Design review of a minibinder against a Burkholderiales cupin protein

The target was an (S)-ureidoglycine aminohydrolase cupin domain-containing protein from Burkholderiales, or possibly one domain of it.

Target sequence: MSIQIVHSSSTTNDLTNKGMVPVPLSEPACQIAALEVKVRERLDCKTGIWECSPGRFERQSASGEVMHILCGSGEFAARDGTVYAFKSGDTLFFPPDTYGTWTIQETLRKVYVLI

Starting minibinder, 94 residues: SFEIIREIPDVERLLGKVGAHIVRVTKELAEAIKSGASKEKIETLQNMLENSKDYYNQLQIQLLKLIIKLKRAANGEEPNEEEDDEIVAALLNN

Computed backbone of the complex, before any changes:
């Protein structure tokens, strides 16, 4: 059995540049970088590190998601108008089929697990 | 089923926006290759295109599931996520 480690997750430079978010709501568009971690025996689970520069974008997510904010800050505005603010140290638990608008205030980095 | 009815237009709109984004990135990638842009720029455009196509596929699957759920509810049937997943898989294999 082997364990996969991403050392210094909050500061590592090993993320792959993914370019702009697909549906930006601000200019310049948020830029994303990510490091996907494929867990042996569970390649069906997407996990990893994700980073996003300041700005706004909209997103519909089919999967539920657990995310822990390593650094930065932002808000998520749900379909019903509820606004959830978050910052470094917070952990968010998203149900599946979540639609909303993201506002990234300070470059945000998170650990995520799609569930 | 009221939430399902509201969700379908949002997913359809996002499919349109992501689809348009894919077209734009495809053109930008082709121009970058033709003009001899840096390896880094070309790789970023390739990653952006891949990420957007994955997201587009996710949205298509989600739309199919929402439509199936709406049809099941309209017929007075109980929710059945396992059967819905099987139906979507069958439709995508055709």
């Amino acid at each position: 059995m082997s364990i996969q480690i991403v050392h210094s997750s909050s500061t590592t430079n090993d993320l792959t540049n993914k370019g702009m978010v697909p549906v930006p709501l601000s200019e310049p568009a948020c830029q994303i970088a990510a490091l996907e971690v494929k867990v042996r025996e569970r390649l069906d689970c997407k996990t990893g590190i994700w980073e996003c520069s300041p700005g706004r974008f909209e997103r519909q997510s089919a999967s539920g998601e657990v995310m822990h904010i390593l650094c930065g800050s932002g808000e998520f505005a749900a379909r019903d108008g509820t606004v959830y603010a978050f910052k470094s140290g917070d952990t968010l638990f998203f149900p599946p089929d979540t639609y909303g608008t993201w506002t990234i205030q300070e470059t945000l980095r998170k650990v995520y697990v799609l569930i | 089923s009221f939430e399902i009815i509201r969700e379908i237009p949002d997913v359809e709109r996002l499919l349109g926006k992501v689809g348009a984004h894919i077209v734009r990135v495809t053109k930008e990638l082709a121009e970058a290759i033709k003009s001899g842009a840096s390896k880094e720029k070309i790789e970023t455009l390739q990653n952006m295109l891949e990420n957007s196509k994955d997201y587009y596929n996710q949205l298509q699957i989600q739309l199919l599931k929402l439509i199936i759920k709406l049809k099941r509810a309209a017929n007075g049937e109980e929710p059945n996520e396992e059967e819905d997943d099987e139906i979507v898989a069958a439709l995508l294999n055709n």

The site spanned strands and loops of the target, chiefly T16 to V23 and E58 to S63, together with I32, K46, R79, D97 and Y99. The binder met it with two helices, using positions 10 to 21 of the first and 44 to 69 of the second. All structures and binding effects described here, however plausible, were computed rather than measured. Residues below belong to the binder unless marked as the target's.

The first step was D10→E + L14→S + V18→I + N47→S. D10 had formed a salt bridge with target R79, L14 lay against target V23, E58, Q60 and Y99, V18 grazed target P22 and V23, and N47 hydrogen-bonded to the backbone of target N17. Predicted binding was greatly reduced. The variant could not be placed reliably, perhaps because serine was too small and polar to replace L14.

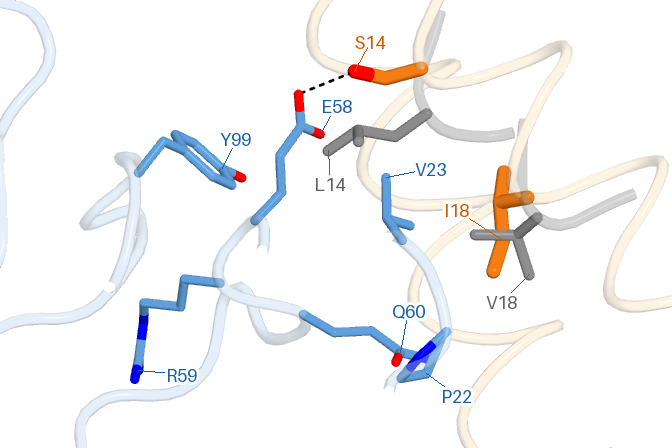
L14→S and V18→I near target P22, V23, E58 and Y99, with old side chains gray, new ones orange and target residues blue. These views use one predicted model apiece and draw its polar contacts as dashes; some don't hold up in repeat predictions, and the text doesn't count them.

Step 2 applied H21→F + T44→V + Q58→E + Q62→I to the starting design. H21 had rested on target M20 and P22, T44 skimmed target N17, and Q58 and Q62 hydrogen-bonded to the target's Q60 backbone and D97, respectively. Predicted binding improved, and this became the current lead. Binder E58 formed a salt bridge with target R59, I62 covered target Q60 to A62, V44 settled against target N17, and F21 kept histidine's partners. The new charge pair and nonpolar contacts probably outweighed the loss of K69's salt bridge to target D97, though no substitution was tested alone.

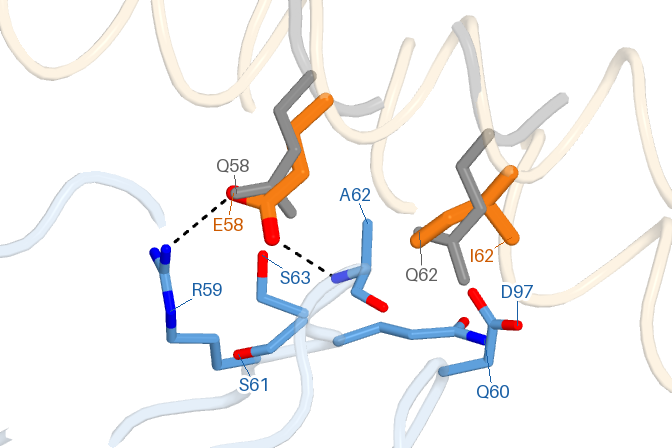
Q58→E and Q62→I beside target R59 to S63 and D97.

Next came V18→W + V44→H + I62→N. V18 had lightly touched target P22 and V23, V44 met target N17, and I62 lay along target Q60 to A62. The result was a large reduction in predicted binding. No dependable complex emerged, so crowding by tryptophan and lost nonpolar contact at 62 were only possibilities.

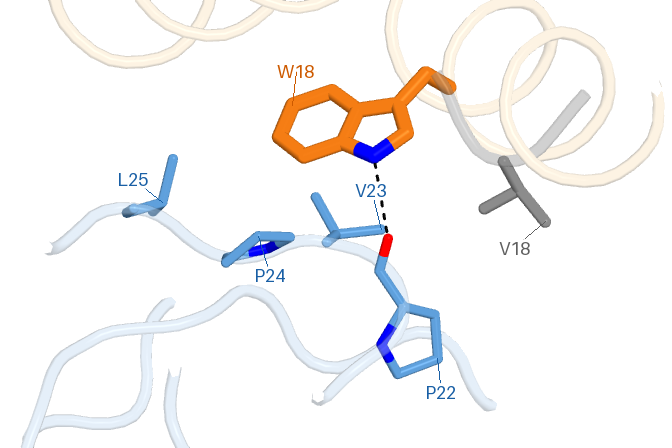
V18→W beside target P22 to L25.

In step 4, F21→I + N47→E + I62→T replaced the ring on target M20 and P22, the amide bonded to the target's N17 backbone, and the side chain over target Q60 to A62. Predicted binding fell sharply, and the binder's position was uncertain. Glutamate cannot donate a hydrogen bond as asparagine can, and threonine offers less nonpolar surface than isoleucine; either might have mattered.

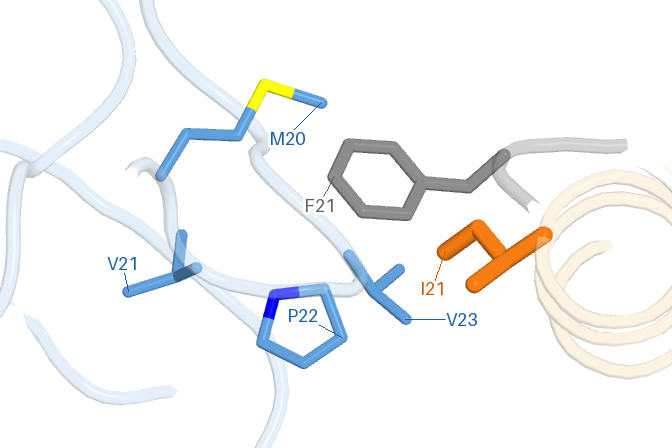
F21→I beside target M20 to V23.

Step 5 combined V44→S + N51→Y + L59→M. V44 had contacted target N17, while N51 only brushed target P22 and I32, and L59 target Q60. Predicted binding was much reduced. Y51 reached target K18 and I32 and hydrogen-bonded to target W50, and M59 met target Q60, but S44 lost steady contact and M48 left target M20. The bulky tyrosine may have gained its contacts at the expense of the second helix's fit.

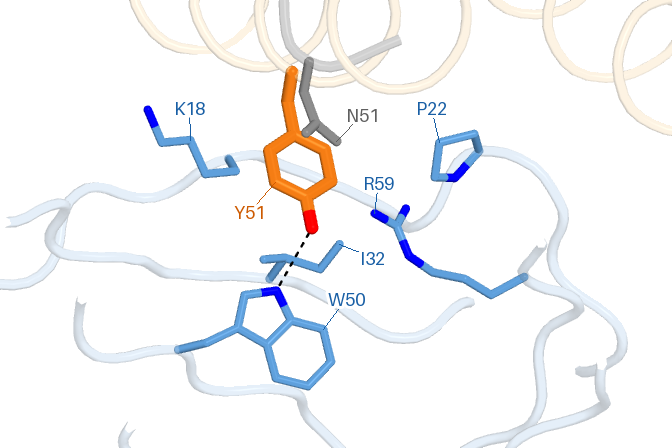
N51→Y among target K18, P22, I32 and W50.

D10→E + K17→I + F21→Y + V44→L followed. D10 and K17 had formed salt bridges with target R79 and E58, respectively, F21 lay on target M20 and P22, and V44 on target N17. This reduced predicted binding. E10 kept its bridge and L44 its contact, but I17 could not pair with target E58, Y21 lost target P22, and R13 lost its hydrogen bond to target Y99. The contacts did not single out a cause.

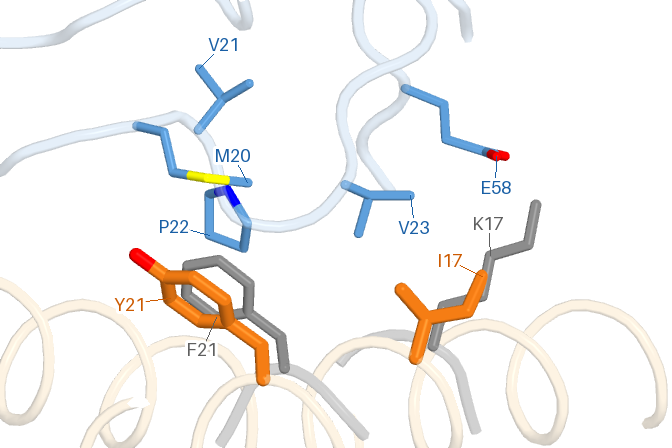
F21→Y and K17→I near target M20, P22, V23 and E58.

Step 7 made L14→Y + S52→P + E58→L. L14 had nestled among target V23, E58, Q60 and Y99, S52 grazed target P22, and binder E58 paired with target R59. Predicted binding dropped steeply, leaving no trustworthy model of the complex. Proline could have distorted the second helix, leucine could not keep the salt bridge, and tyrosine may have been too large at 14.

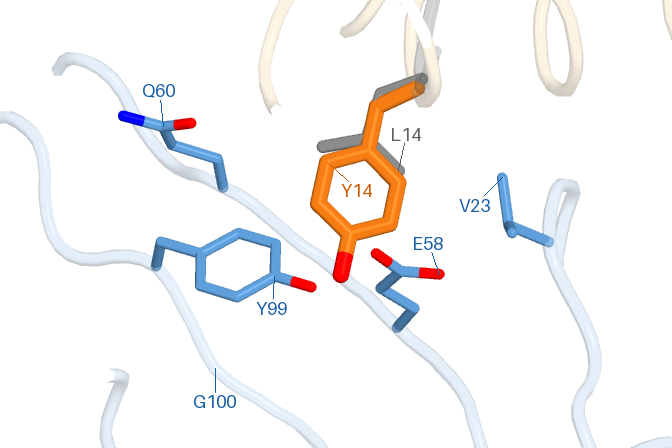
L14→Y laid onto the earlier design's pose, near target V23, E58, Q60 and Y99.

Step 8 was D10→I + R13→E + F21→L. D10 had paired with target R79, R13 bonded to target E58 and Y99, and F21 covered target M20 and P22. Predicted binding was essentially unchanged, and the current lead stayed. I10 leaned on target R79, E13 had no lasting partner, and L21 kept only target P22. The salt bridges from 10 and 13 thus seemed dispensable here, perhaps because K17 still paired with target E58.

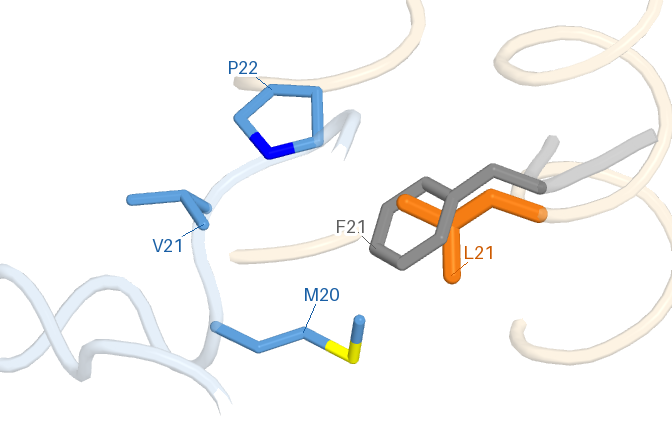
F21→L beside target M20, V21 and P22.

With D10→W + V11→I + K17→I + F21→A, step 9 altered the partners of target R79 and E58, a slight contact from V11 to target Q60, and the ring on target M20 and P22. Predicted binding stayed about level, and the variant was not kept. W10 spread over target E58, Q60 and R79, I11 met target Q60, I17 retained target V23, and A21 scarcely reached target P22. Added packing may have offset the losses, while R13 still paired with target E58.

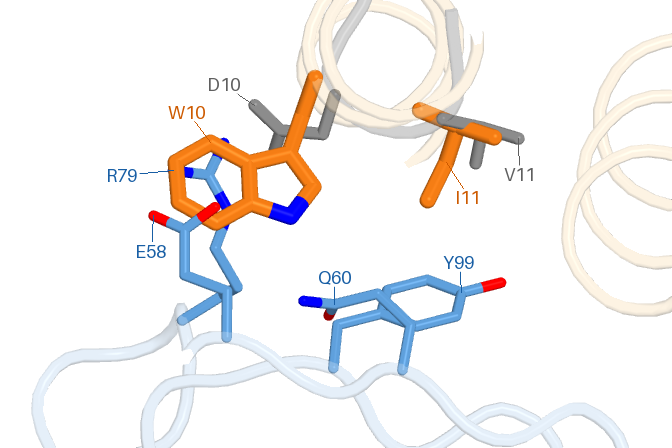
D10→W and V11→I near target E58, Q60, R79 and Y99.

Step 10 introduced L14→K + F21→L + E58→D. L14 had touched target V23, E58, Q60 and Y99, F21 target M20 and P22, and binder E58 target R59, S61 and A62. Predicted binding was reduced. K14 bonded to target E58 and Q60 but gave up target V23 and Y99, and K17 lost its salt bridge. L21 kept target P22, while the shorter D58 hardly reached target R59. Since leucine at 21 had been tolerated earlier, the other two substitutions were likelier causes.

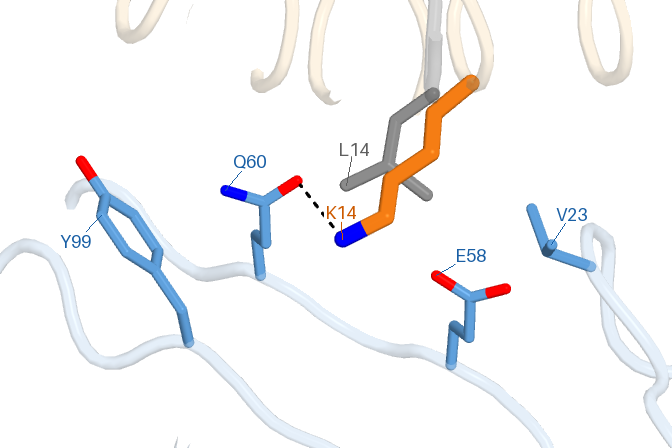
L14→K among target V23, E58, Q60 and Y99.

D10→Y + V11→T + R13→H came next. D10 had paired with target R79, V11 skimmed target Q60, and R13 bonded to target E58 and Y99. A reduction in predicted binding followed. Y10 and T11 hydrogen-bonded to target E58 and Q60, respectively, but H13 made no stable contact and K17's salt bridge also disappeared. Leaving target E58 without either positive partner may have cost more than the hydrogen bonds returned.

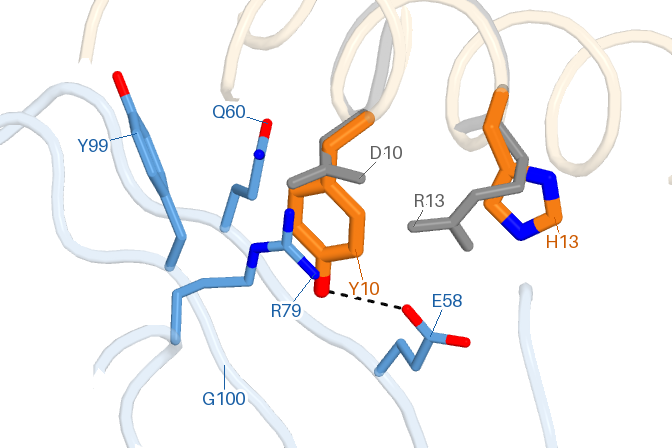
D10→Y and R13→H near target E58, Q60, R79 and Y99.

Step 12 tested D10→V + M48→Y + Y55→Q. D10 had engaged target R79 and Y99, M48 lay on target G19 and M20, and Y55 touched target P22 and R59 while bonding to the target's Q60 backbone. Predicted binding was strongly reduced. V10 kept its neighbours without the salt bridge, and Y48 added target K18. Q55 retained target P22 and Q60 but lost target R59, suggesting that a ring against that arginine mattered, although bulk at 48 could also have contributed.

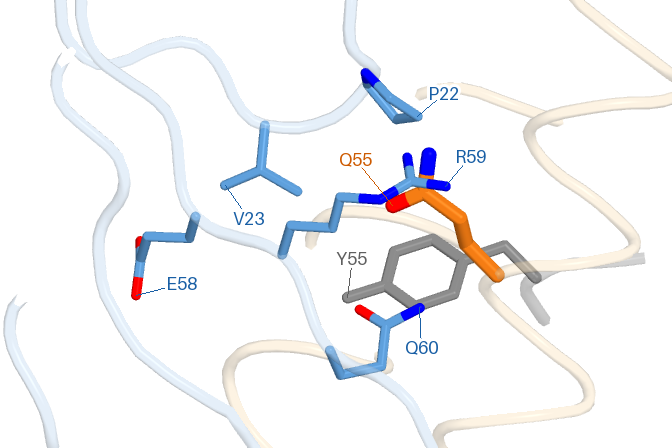
Y55→Q near target P22, R59 and Q60.

In step 13 the substitutions were D10→E + L14→A + K17→H + Y55→L. D10 had paired with target R79, L14 and K17 both met target V23 and E58, and Y55 met target P22, R59 and Q60. Predicted binding fell far below that of the current lead. No reliable arrangement was found; shrinking L14 and removing the ring at 55 plausibly weakened the fit of both helices.

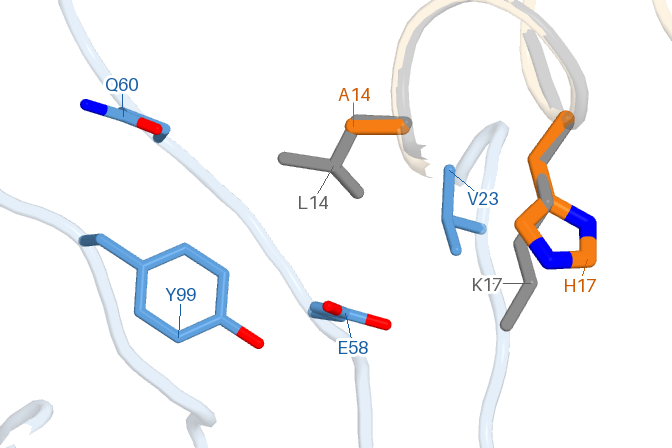
L14→A and K17→H laid onto the earlier design's pose, near target V23, E58, Q60 and Y99.

Step 14 was L14→F + V44→S + I62→S. L14 had sat among target V23, E58, Q60 and Y99, V44 against target N17, and I62 along target Q60 to A62. These substitutions reduced predicted binding. F14 traded target Y99 for target R59, and R13 lost its bonds to target E58 and Y99, possibly displaced by the ring. S44 had no consistent contact, and S62 hydrogen-bonded to target D97 but left target Q60 and S61, so lost packing may also have contributed.

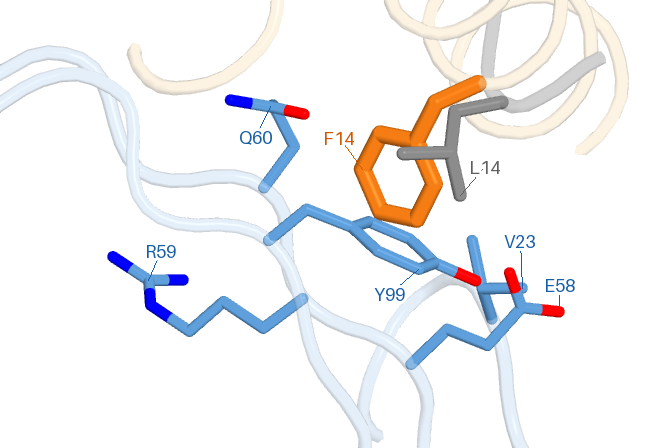
L14→F among target V23, E58, R59, Q60 and Y99.

Step 15 made M48→Q + S52→A + Y55→H. M48 had rested on target G19 and M20, S52 brushed target P22, and Y55 contacted target P22, R59 and Q60. Predicted binding was improved, making this the current lead. Q48 added a hydrogen bond to the target's M20 backbone, H55 kept a ring against target R59 and the bond to the target's Q60 backbone, and A52 remained marginal. The extra backbone bond and alanine's preference for helices may have helped, but their effects were not separated.

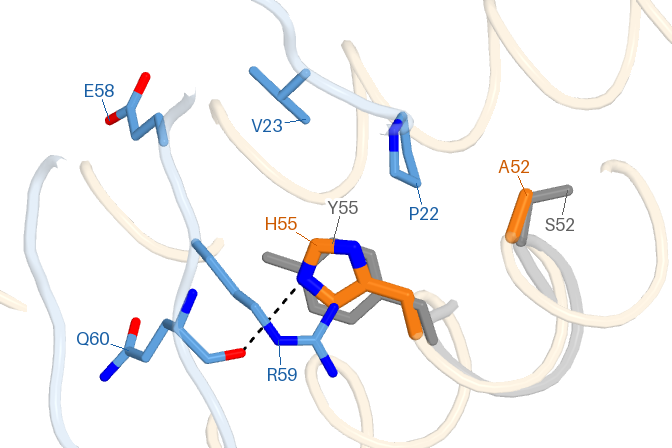
Y55→H and S52→A near target P22, R59 and Q60.

Step 16 tried D10→V + R13→Y + Q48→R + I62→F. D10 and R13 had paired with target R79 and E58, respectively, Q48 bonded to the target's M20 backbone, and I62 touched target Q60 to A62 and D97. Predicted binding was greatly reduced, and the binder could not be positioned with confidence. Removing two salt bridges while enlarging the side chains at 48 and 62 may have been too disruptive.

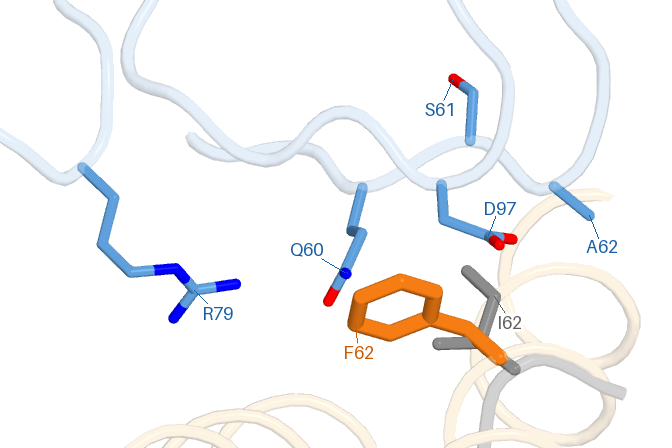
I62→F laid onto the earlier design's pose, near target Q60, S61, A62 and D97.

The best design overall came from step 15, with improved predicted binding over the start and a confidently modelled interface. It carried H21→F + T44→V + M48→Q + S52→A + Y55→H + Q58→E + Q62→I.

Final sequence: SFEIIREIPDVERLLGKVGAFIVRVTKELAEAIKSGASKEKIEVLQNQLENAKDHYNELQIILLKLIIKLKRAANGEEPNEEEDDEIVAALLNN

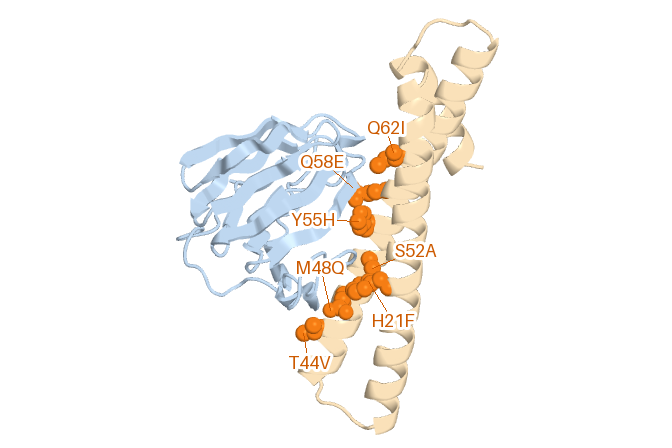
The whole final complex, with the target pale blue, the binder pale orange and side chains that differ from the start as orange spheres.

Because substitutions always came in groups, preferences at single positions remained inferences. On the first helix, the predictions favored leucine at 14, against target E58 and Y99, and at least one positive side chain at 13 or 17 to pair with target E58. Positions 10 and 21 were more permissive in some combinations. On the second helix, they favored valine at 44, amides at 47 and 48 for the target's N17 and M20 backbone, a hydrogen-bonding ring at 55, glutamate at 58 to reach target R59, and isoleucine at 62 over target Q60 to A62. D54 and K65 added salt bridges to target K46 and D97 in the final model, though neither was varied. The predictions disfavored combinations with small, charged or aromatic residues at 14, bulky rings at 18 or 51, proline at 52, loss of the ring at 55, or small polar residues or phenylalanine at 62.